Scientist: The target is a MerR-like DNA binding protein from Chitinophagaceae, possibly a single domain of it: MPAELITVSEYCIHYHTDRAFIDALEQNGLITLTLVEEERFIPYDQLEELEWYSRLHRDLELNLEGIDVVRNLLQKIKSMQDHIRELEARLTQLRY

The starting antibody Fv, numbered sequentially along each chain, is: VH: EVQLQQSGTVLARPGTSVKMSCKASGYIFTNFDMHWVKQRPGQGLEWIGSINPKSGYTNYKQKFKGKAKLTAVTSASTAYMEVNSLTNEDSAVYYCTRDGFDLTIQYWGQGTLVTVSA VL: DIQMTQTTSSLSASLGDRVTIGCRASQDVLFLLNWYQQKPDGAVRLLIYYASILQSGVPSRFSGSGSGTHFSLTISNLEQEDIGTYFCHQDVSDPDTFGSGTKLEIK

The predicted pose of the binder on its target:
Amino acid sequence: MPAELITVSEYCIHYHTDRAFIDALEQNGLITLTLVEEERFIPYDQLEELEWYSRLHRDLELNLEGIDVVRNLLQKIKSMQDHIRELEARLTQLRY
Amino acid sequence: EVQLQQSGTVLARPGTSVKMSCKASGYIFTNFDMHWVKQRPGQGLEWIGSINPKSGYTNYKQKFKGKAKLTAVTSASTAYMEVNSLTNEDSAVYYCTRDGFDLTIQYWGQGTLVTVSA
Amino acid sequence: DIQMTQTTSSLSASLGDRVTIGCRASQDVLFLLNWYQQKPDGAVRLLIYYASILQSGVPSRFSGSGSGTHFSLTISNLEQEDIGTYFCHQDVSDPDTFGSGTKLEIK
Repeated sequence: MPAELITVSEYCIHYHTDRAFIDALEQNGLITLTLVEEERFIPYDQLEELEWYSRLHRDLELNLEGIDVVRNLLQKIKSMQDHIRELEARLTQLRY
Repeated sequence: EVQLQQSGTVLARPGTSVKMSCKASGYIFTNFDMHWVKQRPGQGLEWIGSINPKSGYTNYKQKFKGKAKLTAVTSASTAYMEVNSLTNEDSAVYYCTRDGFDLTIQYWGQGTLVTVSA
Repeated sequence: DIQMTQTTSSLSASLGDRVTIGCRASQDVLFLLNWYQQKPDGAVRLLIYYASILQSGVPSRFSGSGSGTHFSLTISNLEQEDIGTYFCHQDVSDPDTFGSGTKLEIK
């Protein structure tokens, strides 16, 4: 079953992640932290996305700006793939 | 943690249909397409199609149009595939999959074995 | 459709060996080539994505190389747990297509 919440501090310790990186992601709107009793928590539904950003940073040595560019480009690629699929379906209908 | 749990093994007769399920957990089900992949015994993997669980929009490889039907029940976080008019060629392991944020196939169900025998 | 060819269908090697598995695309797929491992029990996982990037949790003895139409997966220092079937996969063009697989056995 999915976990509830994890503090930023706990996440950084368990996953060996720089807190400054997490803070920078939030400041630039790439993740949204939940504030409970003046402690910042990472919501369950953002853990996968956060891990993805961490891999881009760690494995590809991308800075925050590079991560944002990659994210936007992949969203555009997905959109284009969806559009191509729609066009191919229409072409198949015209041939039948 | 993202998990895809598939329904169990099916023994089927030729000419019948089978409907298999893929229950998702660990993510918001409506945010990602669900894909299906076929693997015949001793052979490679073949993409069947995908469904957007939010809109219900489906896309199929041409050879599977009319053969496979993909559906999803958002309230149950479950995708389904029905394969009709079964023949020996449909005997396979079927996987459901979900892409990661990088658009690679990152999560795989454990597979559903379908055996079609005369 | 883009055809993915793995000409070696099975390969036998000894523990500690260096093994290379090839994959050829019928069209340019740039660097958008992925490698998957299927264990004998049927479980599948991603090993390498975008031709050369190692997935989290995959041992560093795995590496990928190539671009365009010719790609390879290399396993250095082969271990018993590496038994399985290895598939290449392109996701440049729909439909996504896979190679036929290379079964790796240990003598």

Colleague: Every structure here, and every gain, loss or tie, is computed rather than measured.

Scientist: Would ordering heavy Gly26 to Asp give me a better binder than I have now?

Colleague: No, the prediction is an equivalent binder. The backbone of this CDR-H1 glycine hydrogen bonds to the target's Tyr44, whereas Asp only grazes it. That bond seems dispensable, and the starting design remains our reference.

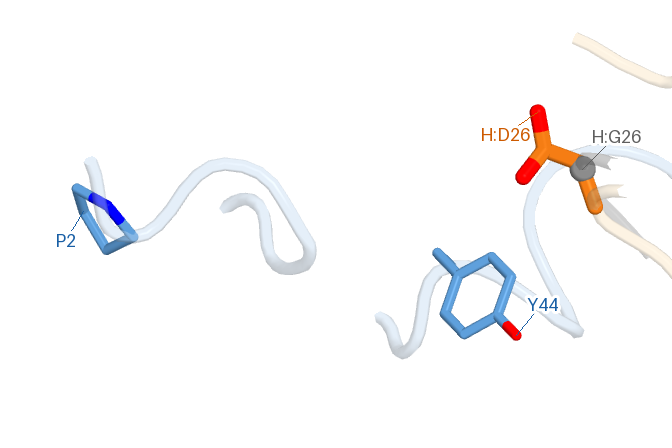
Heavy Gly26 to Asp near target Pro2 and Tyr44, with the old side chain gray, the new one orange and target residues blue. In every panel, a dashed line is a polar contact in that particular model; the text goes by what most predictions agree on, which may be fewer bonds.

Scientist: Does light Ile53 to Trp give the target a stronger partner than the reference?

Colleague: No, an equivalent one is expected. In CDR-L2, Ile53 rests against the target's Leu60. The larger Trp also reaches Asp59, but covering a charged residue with an aromatic ring apparently adds little.

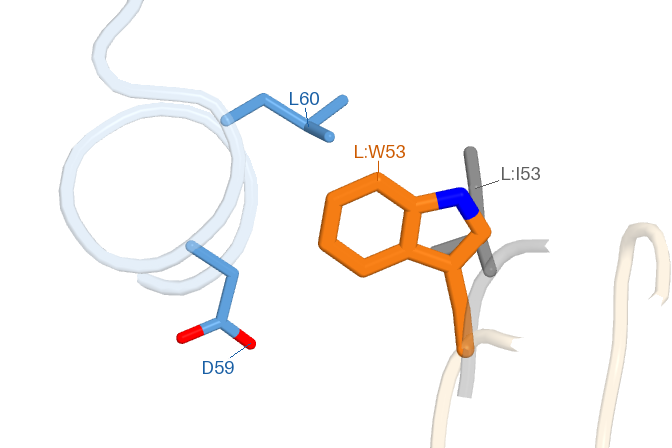
Light Ile53 to Trp beside target Asp59 and Leu60.

Scientist: Does heavy Tyr107 to Phe make the association less stable?

Colleague: No, predicted stability is about the same. This CDR-H3 tyrosine lies against the target's Glu48 and hydrogen bonds to it. Phe keeps the ring contact and loses the bond, suggesting the hydroxyl contributes little.

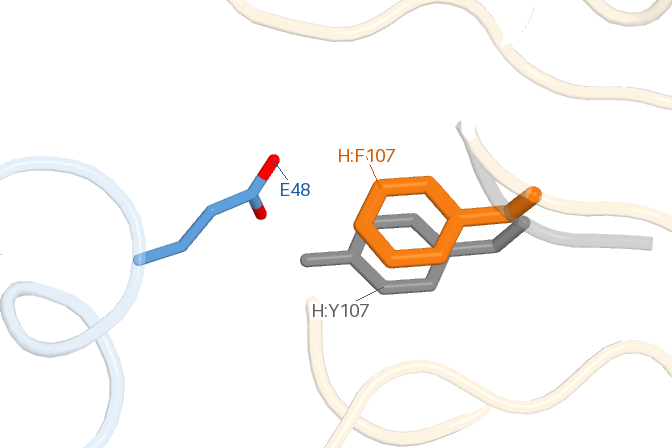
Heavy Tyr107 to Phe beside target Glu48.

Scientist: What's the likely effect of light Ile53 to Leu?

Colleague: Likely no real change. Leu keeps the hydrophobic contact with target Leu60. Elsewhere, heavy Asp33 gains a salt bridge to target Arg85, while light Gln55 loses its hydrogen bond to target Arg55. With Ile, Trp and Leu comparable, position 53 seems tolerant of different hydrophobic shapes.

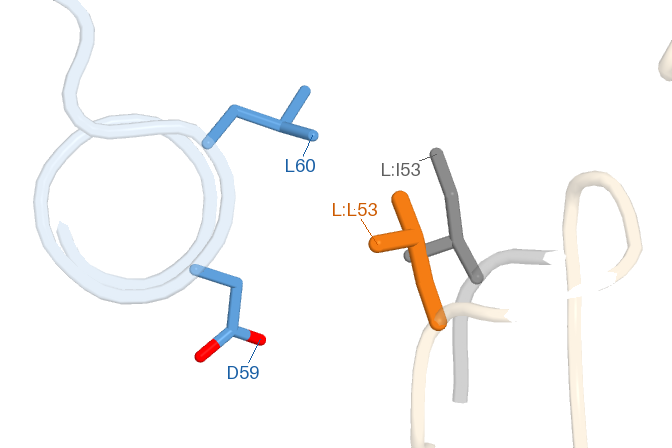
Light Ile53 to Leu beside target Asp59 and Leu60.

Scientist: Is the heavy Ile28 to Thr mutant predicted to improve on the reference?

Colleague: No, it is roughly equal. Ile28 in CDR-H1 leans on the target's Asp45, which the smaller Thr hardly reaches. A hydrophobic side chain against a carboxylate is probably not much to lose.

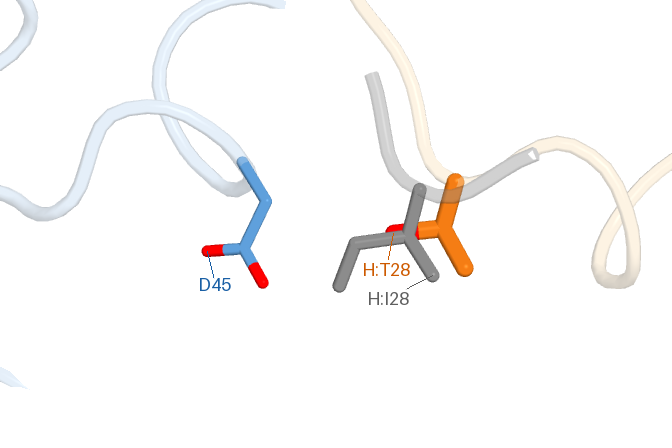
Heavy Ile28 to Thr beside target Asp45.

Scientist: Would heavy Arg98 to Asn get me a better binder?

Colleague: No, the prediction is a far worse binder. Arg98, at the base of CDR-H3, forms a salt bridge with the target's Glu48. Asn is shorter and neutral, and the mutant cannot be placed on the target with confidence. I infer that the charge pair is an anchor, though the arginine may also support the loop.

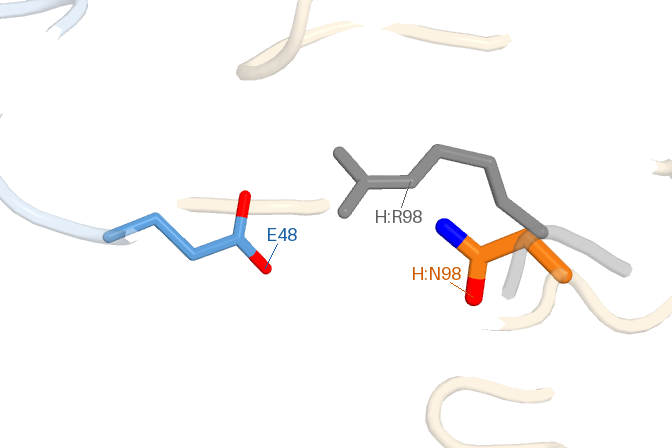
Heavy Arg98 to Asn with target Glu48.

Scientist: Does light Asp91 to Gly give the target a stronger partner?

Colleague: No, a weaker one is predicted, with no reliable binding arrangement. Asp91 in CDR-L3 only brushes the target's Gln81, so its contacts don't explain the loss. Glycine might loosen the loop, but that is a guess.

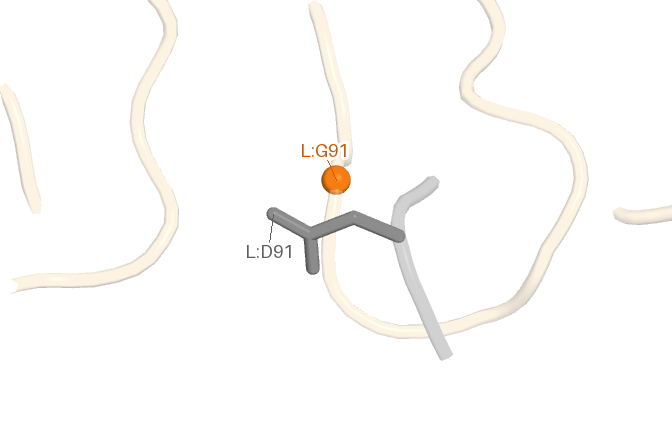
Light Asp91 to Gly, with no target residue near enough to be drawn.

Scientist: Does light Leu54 to Arg destabilize the association?

Colleague: No, modelled stability is about the same. Leu54 in CDR-L2 has no consistent contact with the target. Arg could pair with an acid, but it merely skims the target's Asp59 and forms no salt bridge. The reference is still the starting design.

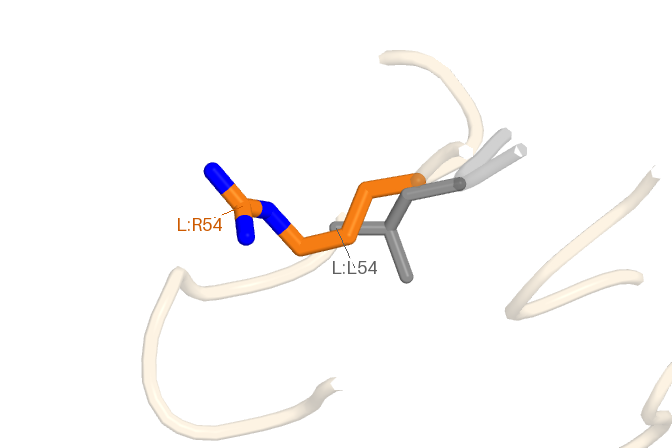
Light Leu54 to Arg, with no target residue near enough to be drawn.

Scientist: What should I expect from light Tyr49 to Glu?

Colleague: A predicted gain in binding. This framework tyrosine, just before CDR-L2, makes no lasting target contact, whereas Glu forms a salt bridge with the target's Arg55.

Other contacts shift too. Heavy Asn52 now meets target Asp82 and hydrogen bonds to it. Heavy Asp33 is no longer close to the like charge of Asp82 and gains a salt bridge to target Arg85, while light Asp94 loses its bridge to that arginine. The new charge pair and these shifts plausibly both help. This mutant becomes the reference.

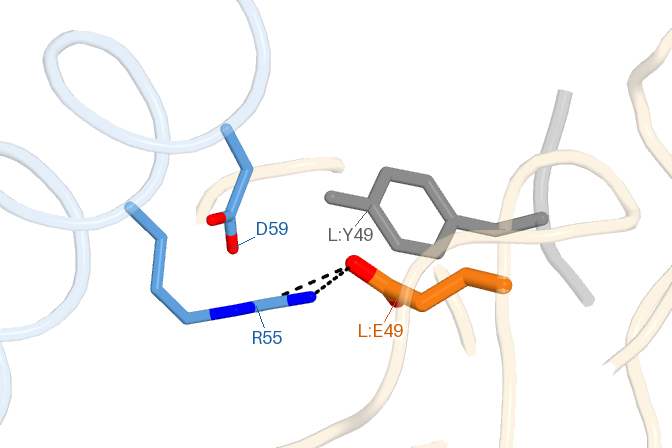
Light Tyr49 to Glu beside target Arg55 and Asp59.

Scientist: Is heavy Asn31 to Asp predicted to be an improvement on that reference?

Colleague: No, the two are roughly equal. Asn31 in CDR-H1 makes only glancing contact with the target's Lys78, and so does Asp. The charges are complementary, but no salt bridge forms.

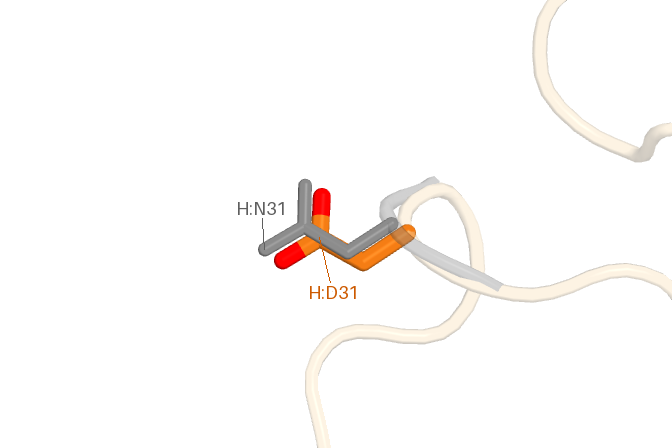
Heavy Asn31 to Asp, with no target residue near enough to be drawn.

Scientist: Would ordering heavy Asp33 to Tyr give me a better binder?

Colleague: No, an equivalent binder is predicted. Asp33 in CDR-H1 forms salt bridges with the target's Lys78 and Arg85. Tyr instead lies against both and hydrogen bonds to the Lys78 backbone, while heavy Tyr107 loses its bond to target Glu48. The new contacts seem to compensate for the lost charge pairs, and Asp stays.

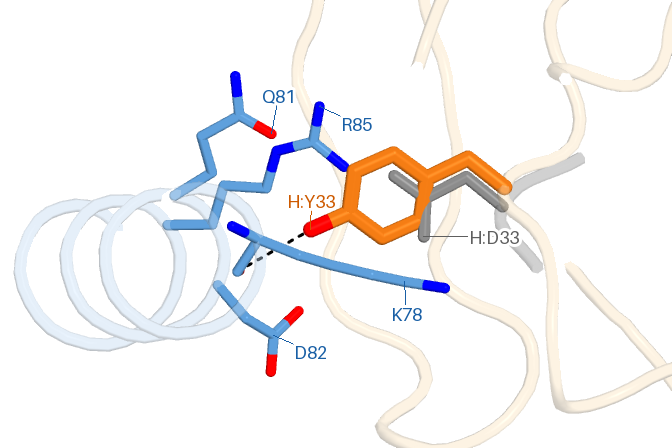
Heavy Asp33 to Tyr among target Lys78, Gln81, Asp82 and Arg85.

Scientist: Does heavy Asn52 to Arg give the target a stronger partner?

Colleague: Yes, a stronger partner is predicted. Asn52 in CDR-H2 touches and hydrogen bonds to the target's Asp82. The longer, positive Arg makes a salt bridge there, lies along Lys78 and Asp82, and hydrogen bonds to Gln81 and the Lys78 backbone.

There are costs: it sits near the like charge of target Arg85, heavy Asp33 loses its bridge to Lys78, and heavy Ser55 and Tyr107 lose their hydrogen bonds to Asp82 and Glu48, respectively. Arginine's wider reach along this helix apparently outweighs them. The new reference carries both light Glu49 and heavy Arg52.

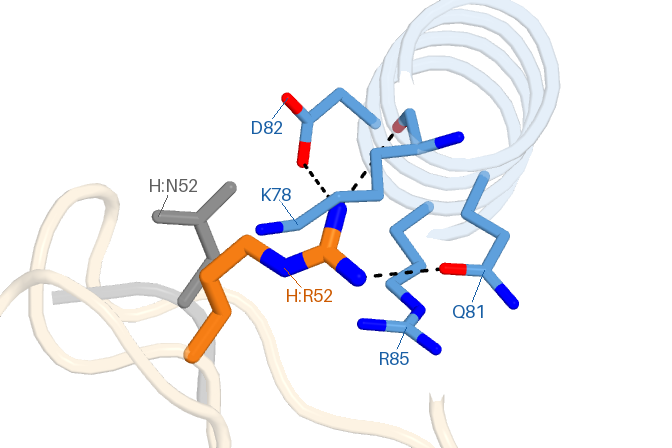
Heavy Asn52 to Arg among target Lys78, Gln81, Asp82 and Arg85.

Scientist: Does heavy Asp33 to Asn make the association less stable?

Colleague: Yes, it is predicted to be far less stable. Asn removes the salt bridge to target Arg85, and no dependable model of the complex emerges. Charge alone may not explain this, since neutral Tyr is tolerated in the previous reference. Perhaps Asn loses the bridge without supplying Tyr's broad contact, or the acid matters more now that heavy Arg52 is near Arg85.

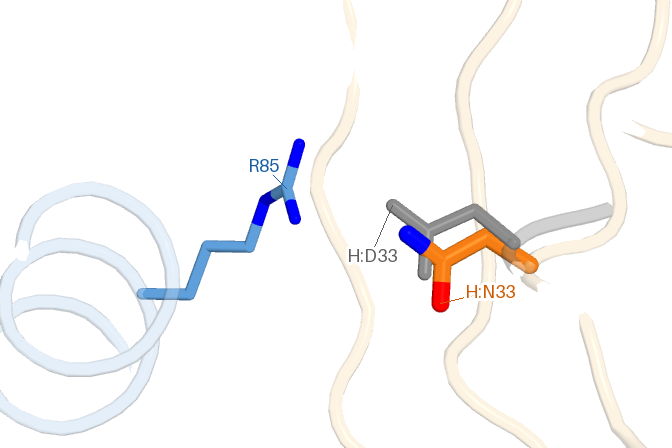
Heavy Asp33 to Asn with target Arg85.

Scientist: What's the likely effect of heavy Gly26 to Leu?

Colleague: Likely no real change in binding. In the current reference, Gly26 no longer contacts the target consistently, and neither does Leu. The added hydrophobic side chain seems to find no partner.

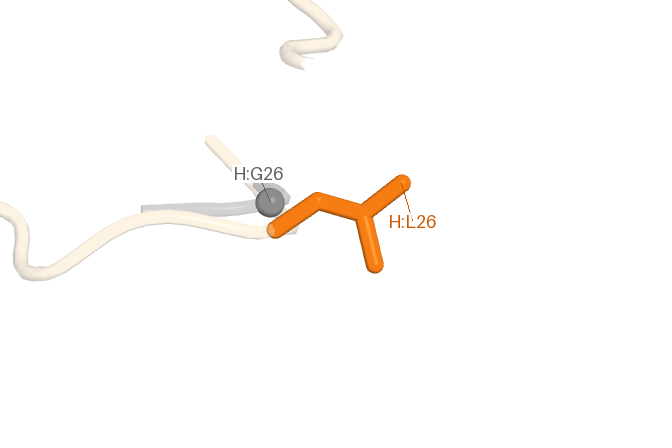
Heavy Gly26 to Leu, with no target residue near enough to be drawn.

Scientist: Is the heavy Ile28 to Lys mutant predicted to improve on the reference?

Colleague: No, it is roughly equal. Lys might suit the target's Asp45, but neither Ile nor Lys now holds any target contact. As with Thr, this end of CDR-H1 appears indifferent to the change.

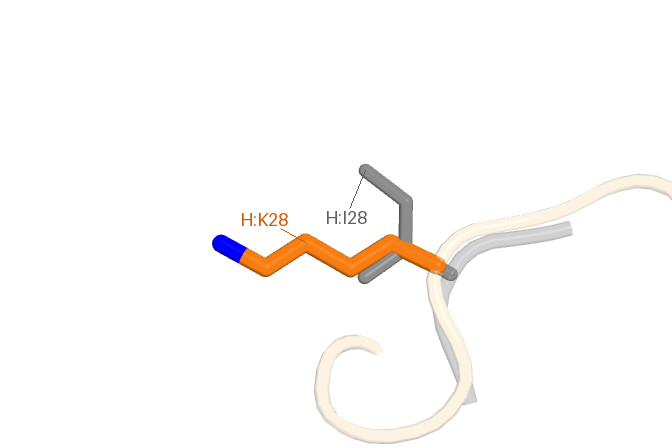
Heavy Ile28 to Lys, with no target residue near enough to be drawn.

Scientist: Would heavy Ser55 to Asn give me a better binder than I have now?

Colleague: Yes, the prediction is a better binder. Ser55 in CDR-H2 now scarcely reaches the target's Asp82, while Asn hydrogen bonds to it. The longer amide probably spans the gap, restoring a bond lost when heavy Arg52 comes in. This mutation is kept.

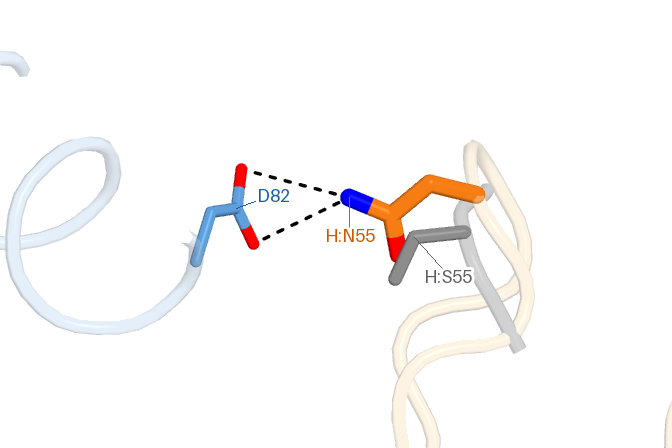
Heavy Ser55 to Asn beside target Asp82.

Scientist: Which design comes out best overall?

Colleague: The one combining light Tyr49 to Glu, heavy Asn52 to Arg and heavy Ser55 to Asn. It is predicted to be far better than the start, although its modelled interface is only moderately confident. Its sequence is: VH: EVQLQQSGTVLARPGTSVKMSCKASGYIFTNFDMHWVKQRPGQGLEWIGSIRPKNGYTNYKQKFKGKAKLTAVTSASTAYMEVNSLTNEDSAVYYCTRDGFDLTIQYWGQGTLVTVSA VL: DIQMTQTTSSLSASLGDRVTIGCRASQDVLFLLNWYQQKPDGAVRLLIEYASILQSGVPSRFSGSGSGTHFSLTISNLEQEDIGTYFCHQDVSDPDTFGSGTKLEIK

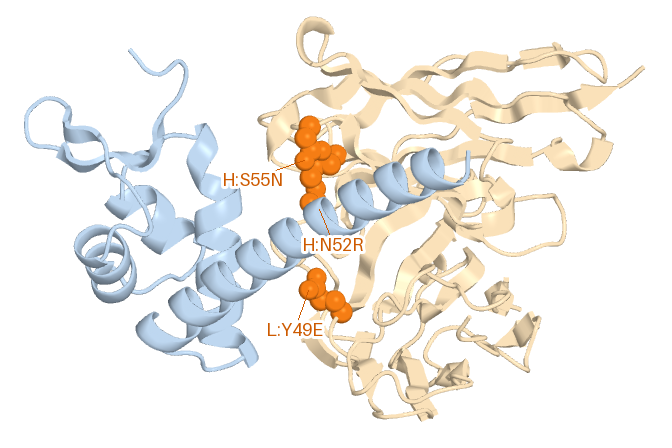
The whole final complex, with the target pale blue, the binder pale orange and side chains that differ from the start as orange spheres.

Scientist: So what does this target want from a binder?

Colleague: The predictions favor charged and polar side chains that reach specific partners on its helices. That means Arg at heavy 98 for target Glu48, Glu at light 49 for target Arg55, and Arg at heavy 52 with Asn at heavy 55 converging on target Asp82.

Larger nonpolar surfaces fill out the modelled interface. Heavy Phe101 sits against target Glu48, Glu49 and Trp52, heavy Leu103 against Leu74, Ile77 and Lys78, and heavy Tyr57 against Asp82 and Arg85, though none of these three is tested by mutation. Light Tyr50 and Ile53 cover target Leu60, with several hydrophobic residues acceptable at 53.

The predictions disfavor Asn at heavy 98 or 33 and Gly at light 91, even though the last two positions show no firm contact in the final model. They offer no gain from the changes tried at heavy 26 and 28, or from adding charges that stop short of a partner, as at heavy 31 and light 54.